The target is a PIN-like domain-containing protein from Actinobacillus seminis, and the sequence used here may be only one domain of it.

Target sequence: MLDIEELERNEANNFISFFDFIRLFVDKNPNIPLNKIIKFIESKFDPFEPDVVFVEESFFKVEDSYPSIFWDFIAALRDRTEKGIDTYYFIDDDNYNRYFLYKSKMLSTFAIPEALTNNNKDEITQLKATIEQLQEENRKQAEIIAQLEKKSADIVLEDYEADLPDGINADKLANFISLIINPELLEKNGEIPSYSRLHSKLDTKHKGNRLIPSKNTIKKYLNQL

The starting design is an 89-residue, three-helix minibinder: SGKWKDVIKAYKEYGDYIAELSKKLPFSAKLKEEIDIFLKLLKVVLDKAIVGGDDDISDDNVTDDAMKKLTKAALNLLKATKEDAKNNN

Modelled complex:
């Protein structure tokens, strides 16, 4: 059986993302400005030699990604430094992680020991595992919080005393309240209007198509408040 | 069934309204407490009443006792709005 993860690791070992490639230089040269690092990288490429930059979508397939894309990325980094943005790792970094270079070509061109890339990969793998663990812990904590909130609401419901006034049918009272708490009928501060104003608003809203309580009936129910 | 559908829908709409109004107006601590109680009871009812989506309300799993309690909480909230209005005048 082919292990998809093993196959992906084998293919990934042949490539380095544009982001990781630039980061190798930035991390080793913390006191050198980014624009100088970019100029050094540019100085090592012969414009007449073919270099390959491609987009990984699933399994490191070659796209319409050629040296022109590499130079577009270099030009974008240079433009940032000219605008005073002298840090590498902000702005649309996802694009820089989606374009890859042949690792062997880049390591040989710049005489980079392969061990530097392997150590970073192990650290990235460990950090990804830690992130996944923390995300799972956060998800479990969110579930516990949701369960506690539900239990709190259930306790409020169970302990809440629903002593309605004597002689009031609960069904009729609930239907009356549901009629009058319509935001269109309430005052701007959320208060119920007077029984006369409330009756007038109900009559206007329903246009006589629905039987509404009389003013005296509304007054009777509102006196229970 | 269907006894409580329109009532639950009205309480839900009011709950959304009064919660937003509480963000905009300087309600007293007492009124905020009554709003919190009403919204908690409303959540218990809505969790049982909303089966597939926000507009699909069913009262099959909602007890008369729960609706009586929610109605009492609504009455207490309305009383508190009246008291808050007196303090602002």
């Amino acid at each position: 059986m082919l292990d998809i993860e093993e196959l992906e690791r084998n293919e990934a070992n042949n490539f380095i993302s544009f982001f990781d490639f630039i980061r190798l230089f930035v991390d080793k040269n913390p006191n050198i400005p980014l624009n100088k690092i970019i100029k050094f990288i540019e100085s090592k490429f012969d414009p007449f030699e073919p270099d390959v930059v491609f987009v990984e979508e699933s399994f490191f397939k070659v796209e319409d990604s050629y040296p022109s894309i590499f130079w577009d990325f270099i030009a974008a980094l240079r433009d940032r430094t000219e605008k005073g943005i002298d840090t590498y790792y902000f702005i649309d970094d996802d694009n820089y992680n989606r374009y890859f270079l042949y690792k062997s070509k880049m390591l040989s061109t710049f005489a980079i020991p392969e061990a530097l890339t392997n150590n970073n990969k192990d650290e990235i793998t460990q950090l990804k595992a830690t992130i996944e663990q923390l995300q799972e812990e956060n998800r479990k904590q969110a579930e516990i919080i949701a369960q506690l909130e539900k239990k709190s609401a259930d306790i409020v419901l169970e302990d809440y005393e629903a002593d309605l006034p004597d002689g009031i049918n609960a069904d009729k009272l609930a239907n009356f309240i549901s009629l009058i708490i319509n935001p269109e009928l309430l005052e701007k501060n959320g208060e119920i209007p007077s029984y006369s104003r409330l009756h007038s608003k109900l009559d206007t809203k329903h246009k006589g198509n629905r039987l509404i309580p009389s003013k005296n009936t509304i007054k009777k129910y509102l006196n229970q408040l | 069934s269907g006894k409580w559908k329109d009532v639950i829908k009205a309480y839900k709409e009011y709950g959304d309204y009064i919660a937003e109004l509480s963000k905009k107006l300087p309600f007293s601590a007492k009124l905020k407490e009554e709003i919190d109680i009403f919204l908690k009871l409303l959540k218990v009812v809505l969790d049982k009443a909303i089966v597939g989506g926000d507009d699909d309300i069913s009262d099959d799993n909602v007890t008369d006792d729960a609706m009586k309690k929610l109605t009492k909480a609504a009455l207490n909230l309305l009383k508190a709005t009246k008291e808050d209005a007196k303090n602002n005048n």

The site lies toward the target's C-terminal end. It takes in a helix bearing Ala153, Val156 and Leu157, an acidic loop from Tyr160 to Leu164, a second helix from Ala170 to Ile181, the stretch from Pro183 to Ile192, and Leu225. The binder's first helix lies along the second of those helices, its middle helix meets the first, and its third spans the site. Every structure and outcome here is computed, and none is a laboratory measurement. Each step adds mutations to the parent, meaning the best design so far.

The first step, Leu78Tyr/Lys79Arg, is predicted to leave affinity about unchanged. Both positions are in the binder's third helix. Leu78 rests against the target's Ile181 and Ile192, and the tyrosine keeps Ile192 while trading Ile181 for Ile180. Arg79 only grazes the target's Leu225, where the lysine sat firmly. Swapping one hydrophobic neighbour for another plausibly gains little, and the starting design remains the parent.

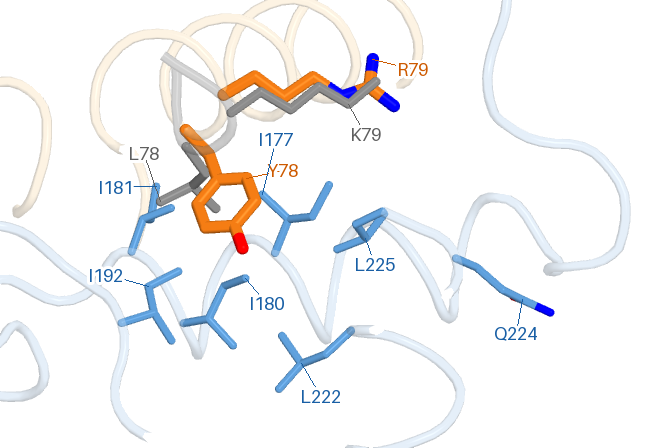
Leu78Tyr/Lys79Arg near the target's Ile180, Ile181, Ile192 and Leu225, with old side chains gray, new ones orange and target residues blue. The close-ups each come from a single predicted structure, whose polar contacts are dashed; the text counts only contacts that most of the models share.

With Phe27Asn/Ala74Phe, the binder is expected to fall far behind the parent. Loop residue Phe27 only brushed the target's Asn189, and the asparagine finds no lasting partner. In the third helix, Phe74 reaches the target's Phe176, Ile177 and Ile180, where alanine hardly touched Ile177. But the binder shifts, and its Lys3 loses a salt bridge to the target's Asp171. The ring may be too bulky for the original fit, though losing Phe27 could also matter.

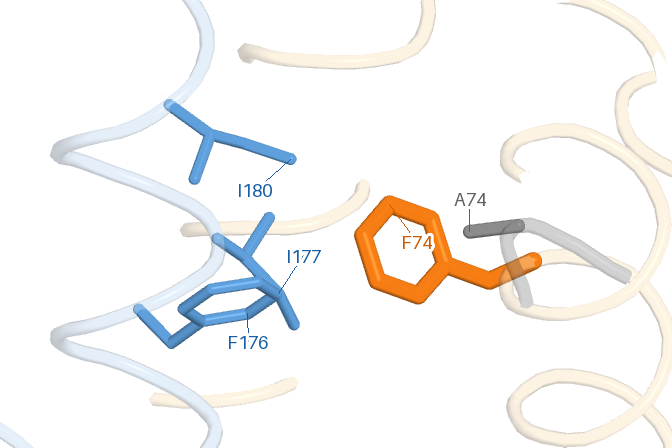
Ala74Phe with the target's Phe176, Ile177 and Ile180.

The model suggests that Ala74Pro/Leu78Phe leaves affinity far lower than before. The binder cannot be placed reliably, so there are no new contacts to interpret. Proline lacks a backbone amide hydrogen and probably disrupts the third helix just where it passes the target's Ile177 and Ile181, but the phenylalanine's share is unknown.

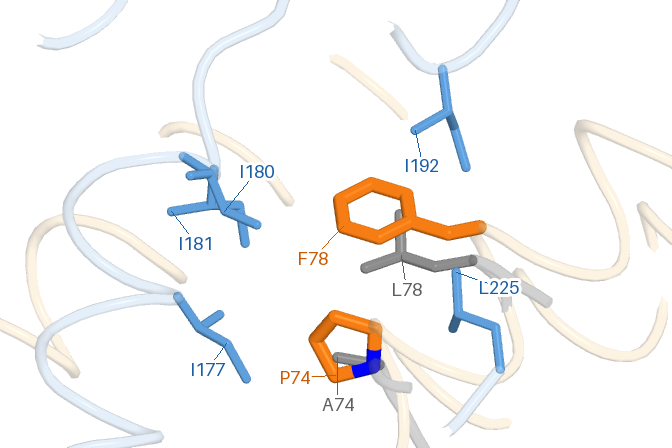
Leu78Phe/Ala74Pro with the target's Ile177, Ile180, Ile181, Ile192 and Leu225.

Set against the parent, Leu39Gln/Lys40Ile is predicted to bind more tightly. Both positions are in the middle helix, and residue 39 has no consistent target contact as either leucine or glutamine. Lys40 only skimmed the target's Ser152, Ala153 and Val156, whereas isoleucine settles against Ala153 and Val156. A branched hydrocarbon suits that nonpolar patch better than a flexible, charged chain, making it the likelier contributor, although the two mutations are not separated. This variant becomes the parent.

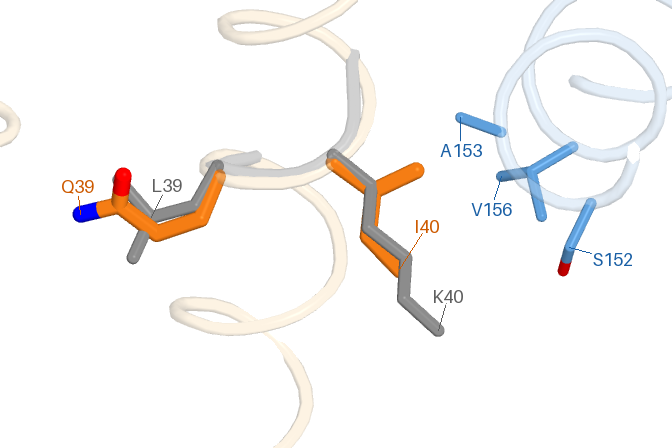
Lys40Ile/Leu39Gln beside the target's Ser152, Ala153 and Val156.

Ala10Leu/Leu41Trp comes out as affinity-lowering in the prediction. In the first helix, Leu10 keeps alanine's contact with the target's Ser178 and adds Leu179. In the middle helix, Trp41 holds the target's Leu157 and Tyr160 but gives up Val156. The binder's Tyr11 also leaves Ile181, and its Tyr14 and Tyr17 leave Leu186, so the added bulk may be unsettling the first helix.

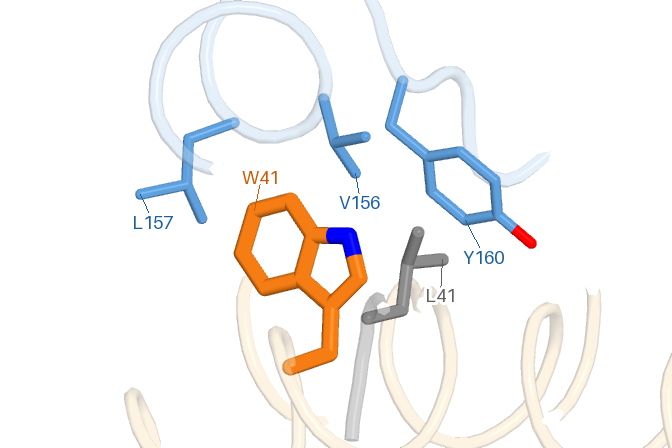
Leu41Trp with the target's Val156, Leu157 and Tyr160.

Carrying Lys3Glu/Ala10Gly, the binder should underperform the parent, according to the model. Lys3, in the binder's N-terminal loop, forms a salt bridge with the target's Asp171, and glutamate, with the same charge as that aspartate, makes no lasting contact. Gly10 lacks the methyl that rested on the target's Ser178, and glycine also tends to destabilize helices. Either loss could account for the result.

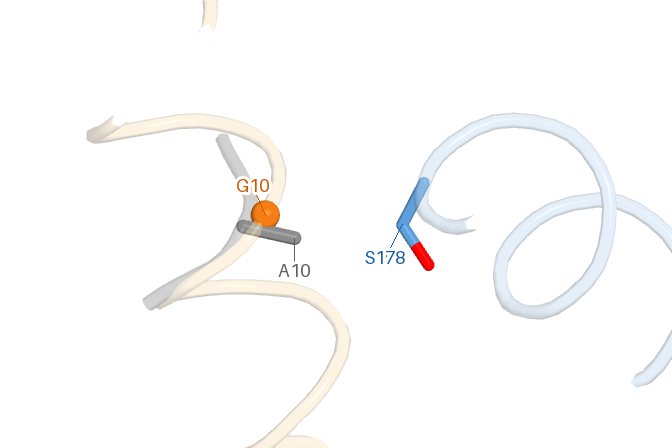
Ala10Gly next to the target's Ser178.

The calculation puts affinity far lower after Trp4Asp/Lys69Leu. Trp4, in the first helix, covers the target's Asp171 and Ala174, while aspartate offers a like charge and disengages. Lys69, in the third helix, hydrogen-bonds to the backbone of the target's Leu157 and Glu158 and lays its chain along Leu157, Tyr160 and Ala162. Leucine cannot make those bonds and keeps only the Leu157 contact. The binder shifts, probably because it has been loosened at two separate places.

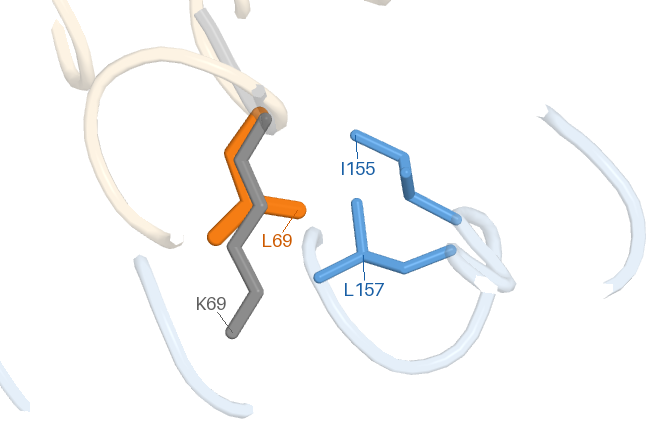
Lys69Leu near the target's Ile155 and Leu157, with the old binder laid onto the new pose.

Between Tyr14Ile/Lys72Arg and the parent, the variant is the weaker predicted binder. Ile14, in the first helix, retains the target's Ile181 and Leu186 and adds Asn182 and Pro183. Arg72, in the third, keeps the lysine's hydrogen bond to the backbone of the target's Asp163 and its contact with Tyr160, but no longer lies along Ala162, Asp163 and Leu164. Preserving the charge may not be enough if the broader guanidinium group fits this loop less well.

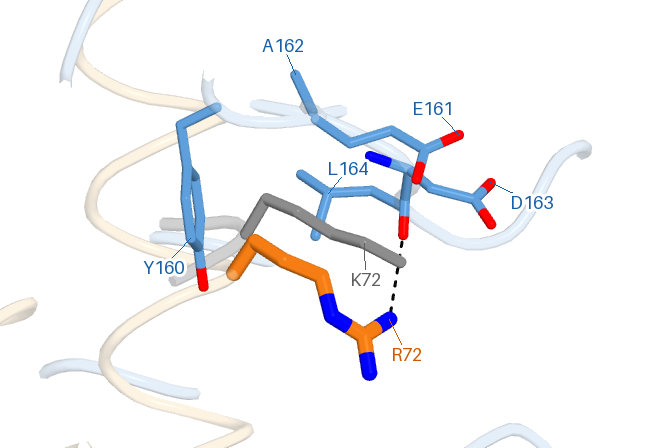
Lys72Arg beside the target loop from Tyr160 to Leu164.

Val44Ile/Lys69Gln is likewise computed to reduce affinity. In the middle helix, Val44 touches the target's Ala153 and Leu157, but isoleucine keeps only Ala153. Gln69 still meets Leu157 and bonds to its backbone, yet loses the Glu158 bond and the contacts with Tyr160 and Ala162. The binder's Lys68 and Lys72 lose Ala162 too, suggesting that a shorter, neutral residue at 69 holds the loop less well.

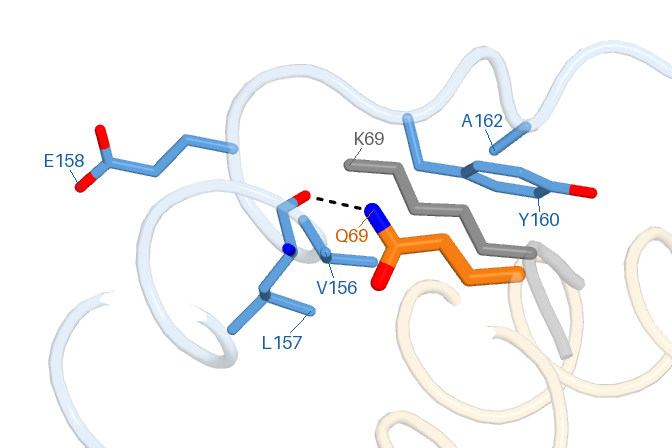
Lys69Gln with the target's Leu157, Glu158, Tyr160 and Ala162.

With Lys69Ile/Ala85Gln included, the binder is expected to trail the parent by a wide margin. Near the end of the third helix, Gln85 gains a hydrogen bond to the target's Asn189 and firmer contact with Glu191. Ile69 stays against the target's Leu157 and Tyr160 but loses Ala162 and the backbone hydrogen bonds. Every replacement of Lys69 so far has come with another mutation, but their shared decline points to the value of an amine donating to backbone carbonyls.

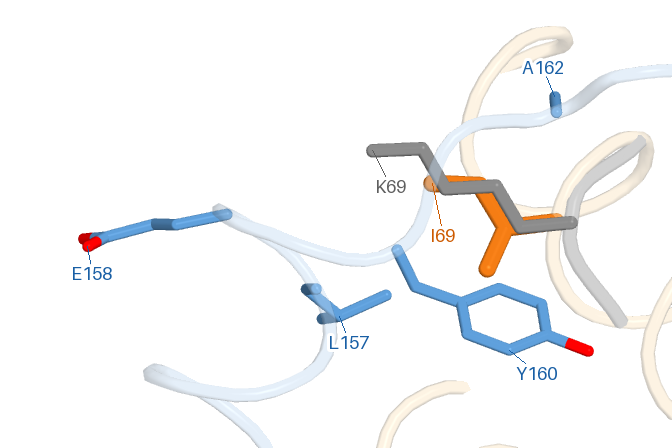
Lys69Ile with the target's Leu157, Glu158, Tyr160 and Ala162.

The model has Ala10His/Ala73Val leaving affinity far below the parent's. His10 stays on the target's Ser178 and adds a hydrogen bond to its backbone, while Val73, in the third helix, touches the target's Tyr160 as alanine did. The binder's Lys68 and Thr71 lose Ala162 and Leu173 respectively, but the contacts do not explain so large a drop. Crowding, or valine's poor helix propensity, may contribute.

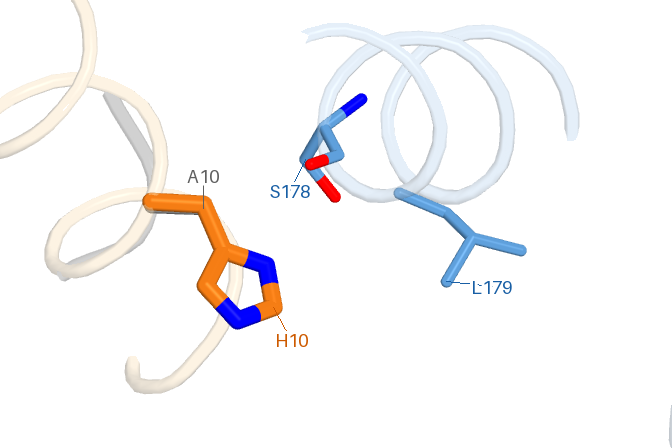
Ala10His beside the target's Ser178 and Leu179.

Compared with the parent, Val7Ala/Ile40Tyr is predicted to bind much more weakly. Val7, in the first helix, nestles among the target's Ala174, Asn175 and Ser178, which alanine is too short to engage properly. Tyr40 loses isoleucine's hold on the target's Ala153 and Val156 and finds nothing in their place. One side chain seems too small for its patch and the other too large.

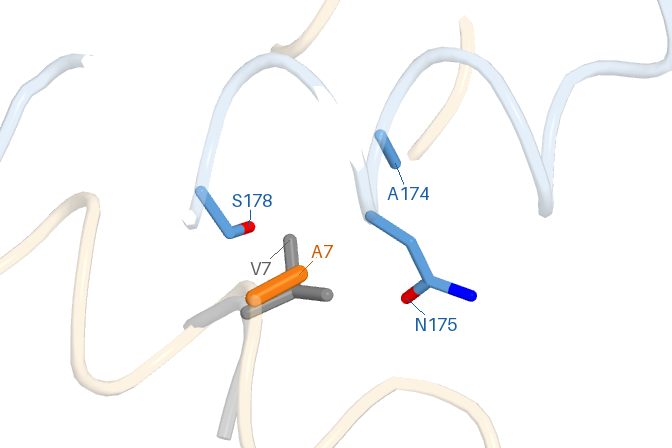
Val7Ala with the target's Ala174, Asn175 and Ser178.

Lys68Tyr/Leu75Ile is classed by the prediction as affinity-enhancing. Both positions are in the third helix. Lys68 lay against the target's Ala162 and Leu164; tyrosine gives up Ala162, but spreads across Leu164, Ala170 and Asp171 and hydrogen-bonds to Asp171. Ile75 keeps leucine's contacts with the target's Ile177 and Leu225 and adds Leu173. Both plausibly cover more nonpolar surface, and neither can take the credit alone. This variant becomes the parent.

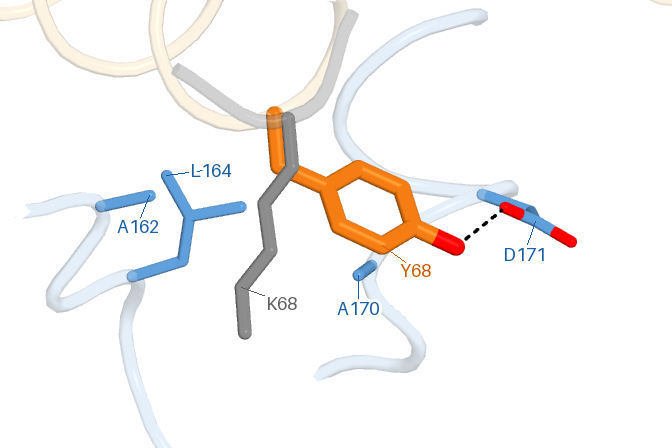
Lys68Tyr with the target's Ala162, Leu164, Ala170 and Asp171.

A binder with Trp4Arg/Ile40Val is expected to fall short of this parent. Arg4 forms a salt bridge with the target's Asp171, but the binder's Lys3 loses its own, and the tryptophan's cover over Asp171 and Ala174 is gone. Val40 still touches the target's Ala153 and Val156, with one carbon fewer. The likely net effect is a relocated salt bridge and less buried surface.

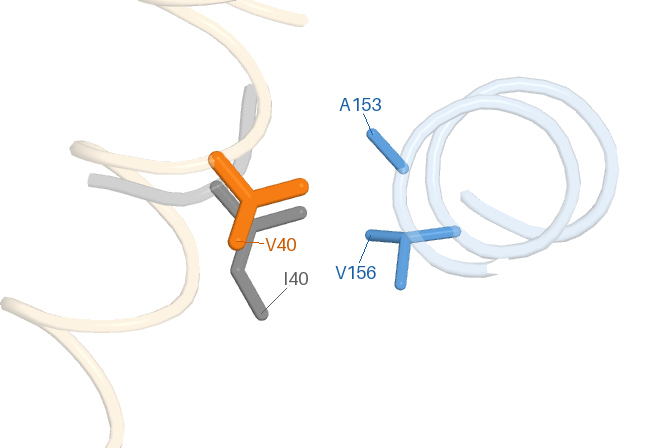
Ile40Val against the target's Ala153 and Val156.

The model suggests that Glu13Asp/Tyr68Phe leaves affinity about where it was. Residue 13, in the first helix, merely grazes the target's Pro183 either way. Phe68 keeps the ring's contacts with the target's Leu164, Ala170 and Asp171 but cannot make the hydrogen bond, which implies that the hydroxyl adds little. The parent is retained.

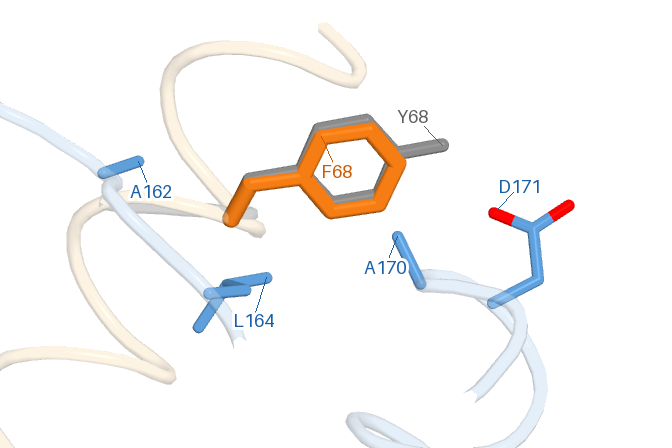
Tyr68Phe with the target's Ala162, Leu164, Ala170 and Asp171.

The best design overall carries Leu39Gln/Lys40Ile/Lys68Tyr/Leu75Ile. It is predicted to bind far better than the starting design, and its interface is modelled with confidence.

Final sequence: SGKWKDVIKAYKEYGDYIAELSKKLPFSAKLKEEIDIFQILLKVVLDKAIVGGDDDISDDNVTDDAMYKLTKAAINLLKATKEDAKNNN

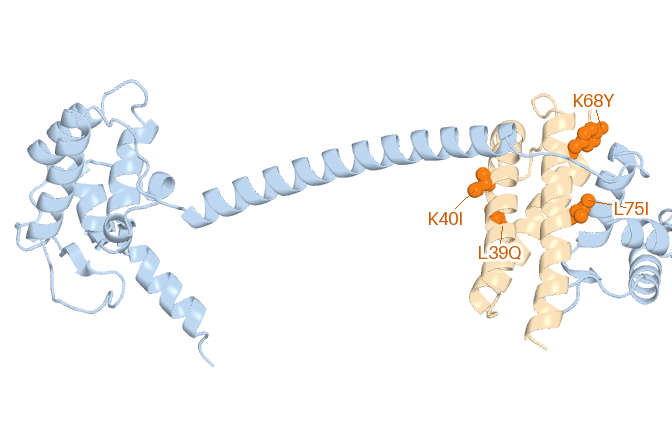
The final complex, with the target pale blue, the binder pale orange and side chains that differ from the start as orange spheres.

Because mutations came in pairs, preferences at single positions are inferences. The predictions favor medium-sized aliphatic side chains on the target's nonpolar patches: the binder's Ile40, Leu41 and Val44 over Ala153, Val156 and Leu157, its Val7 beside Asn175 and Ser178, and its Ile75 against Leu173, Ile177 and Leu225. They favor aromatic rings near the target's Asp171, with tryptophan at binder position 4 and tyrosine or phenylalanine at 68, while Tyr11, Tyr14 and Tyr17 line the surface from Ile177 to Leu186. Lysine is preferred at binder positions 69 and 72, where it combines backbone hydrogen bonds with a long chain laid along the target's Tyr160 loop, and at 3, opposite Asp171. Binder positions 10, 73 and 74 look best left as alanine. What the predictions disfavor is acidic residues at 3 or 4, large rings at 40, 41 or 74, proline or glycine within the contact helices, and any replacement of Lys69 that gives up its hold on the target's backbone.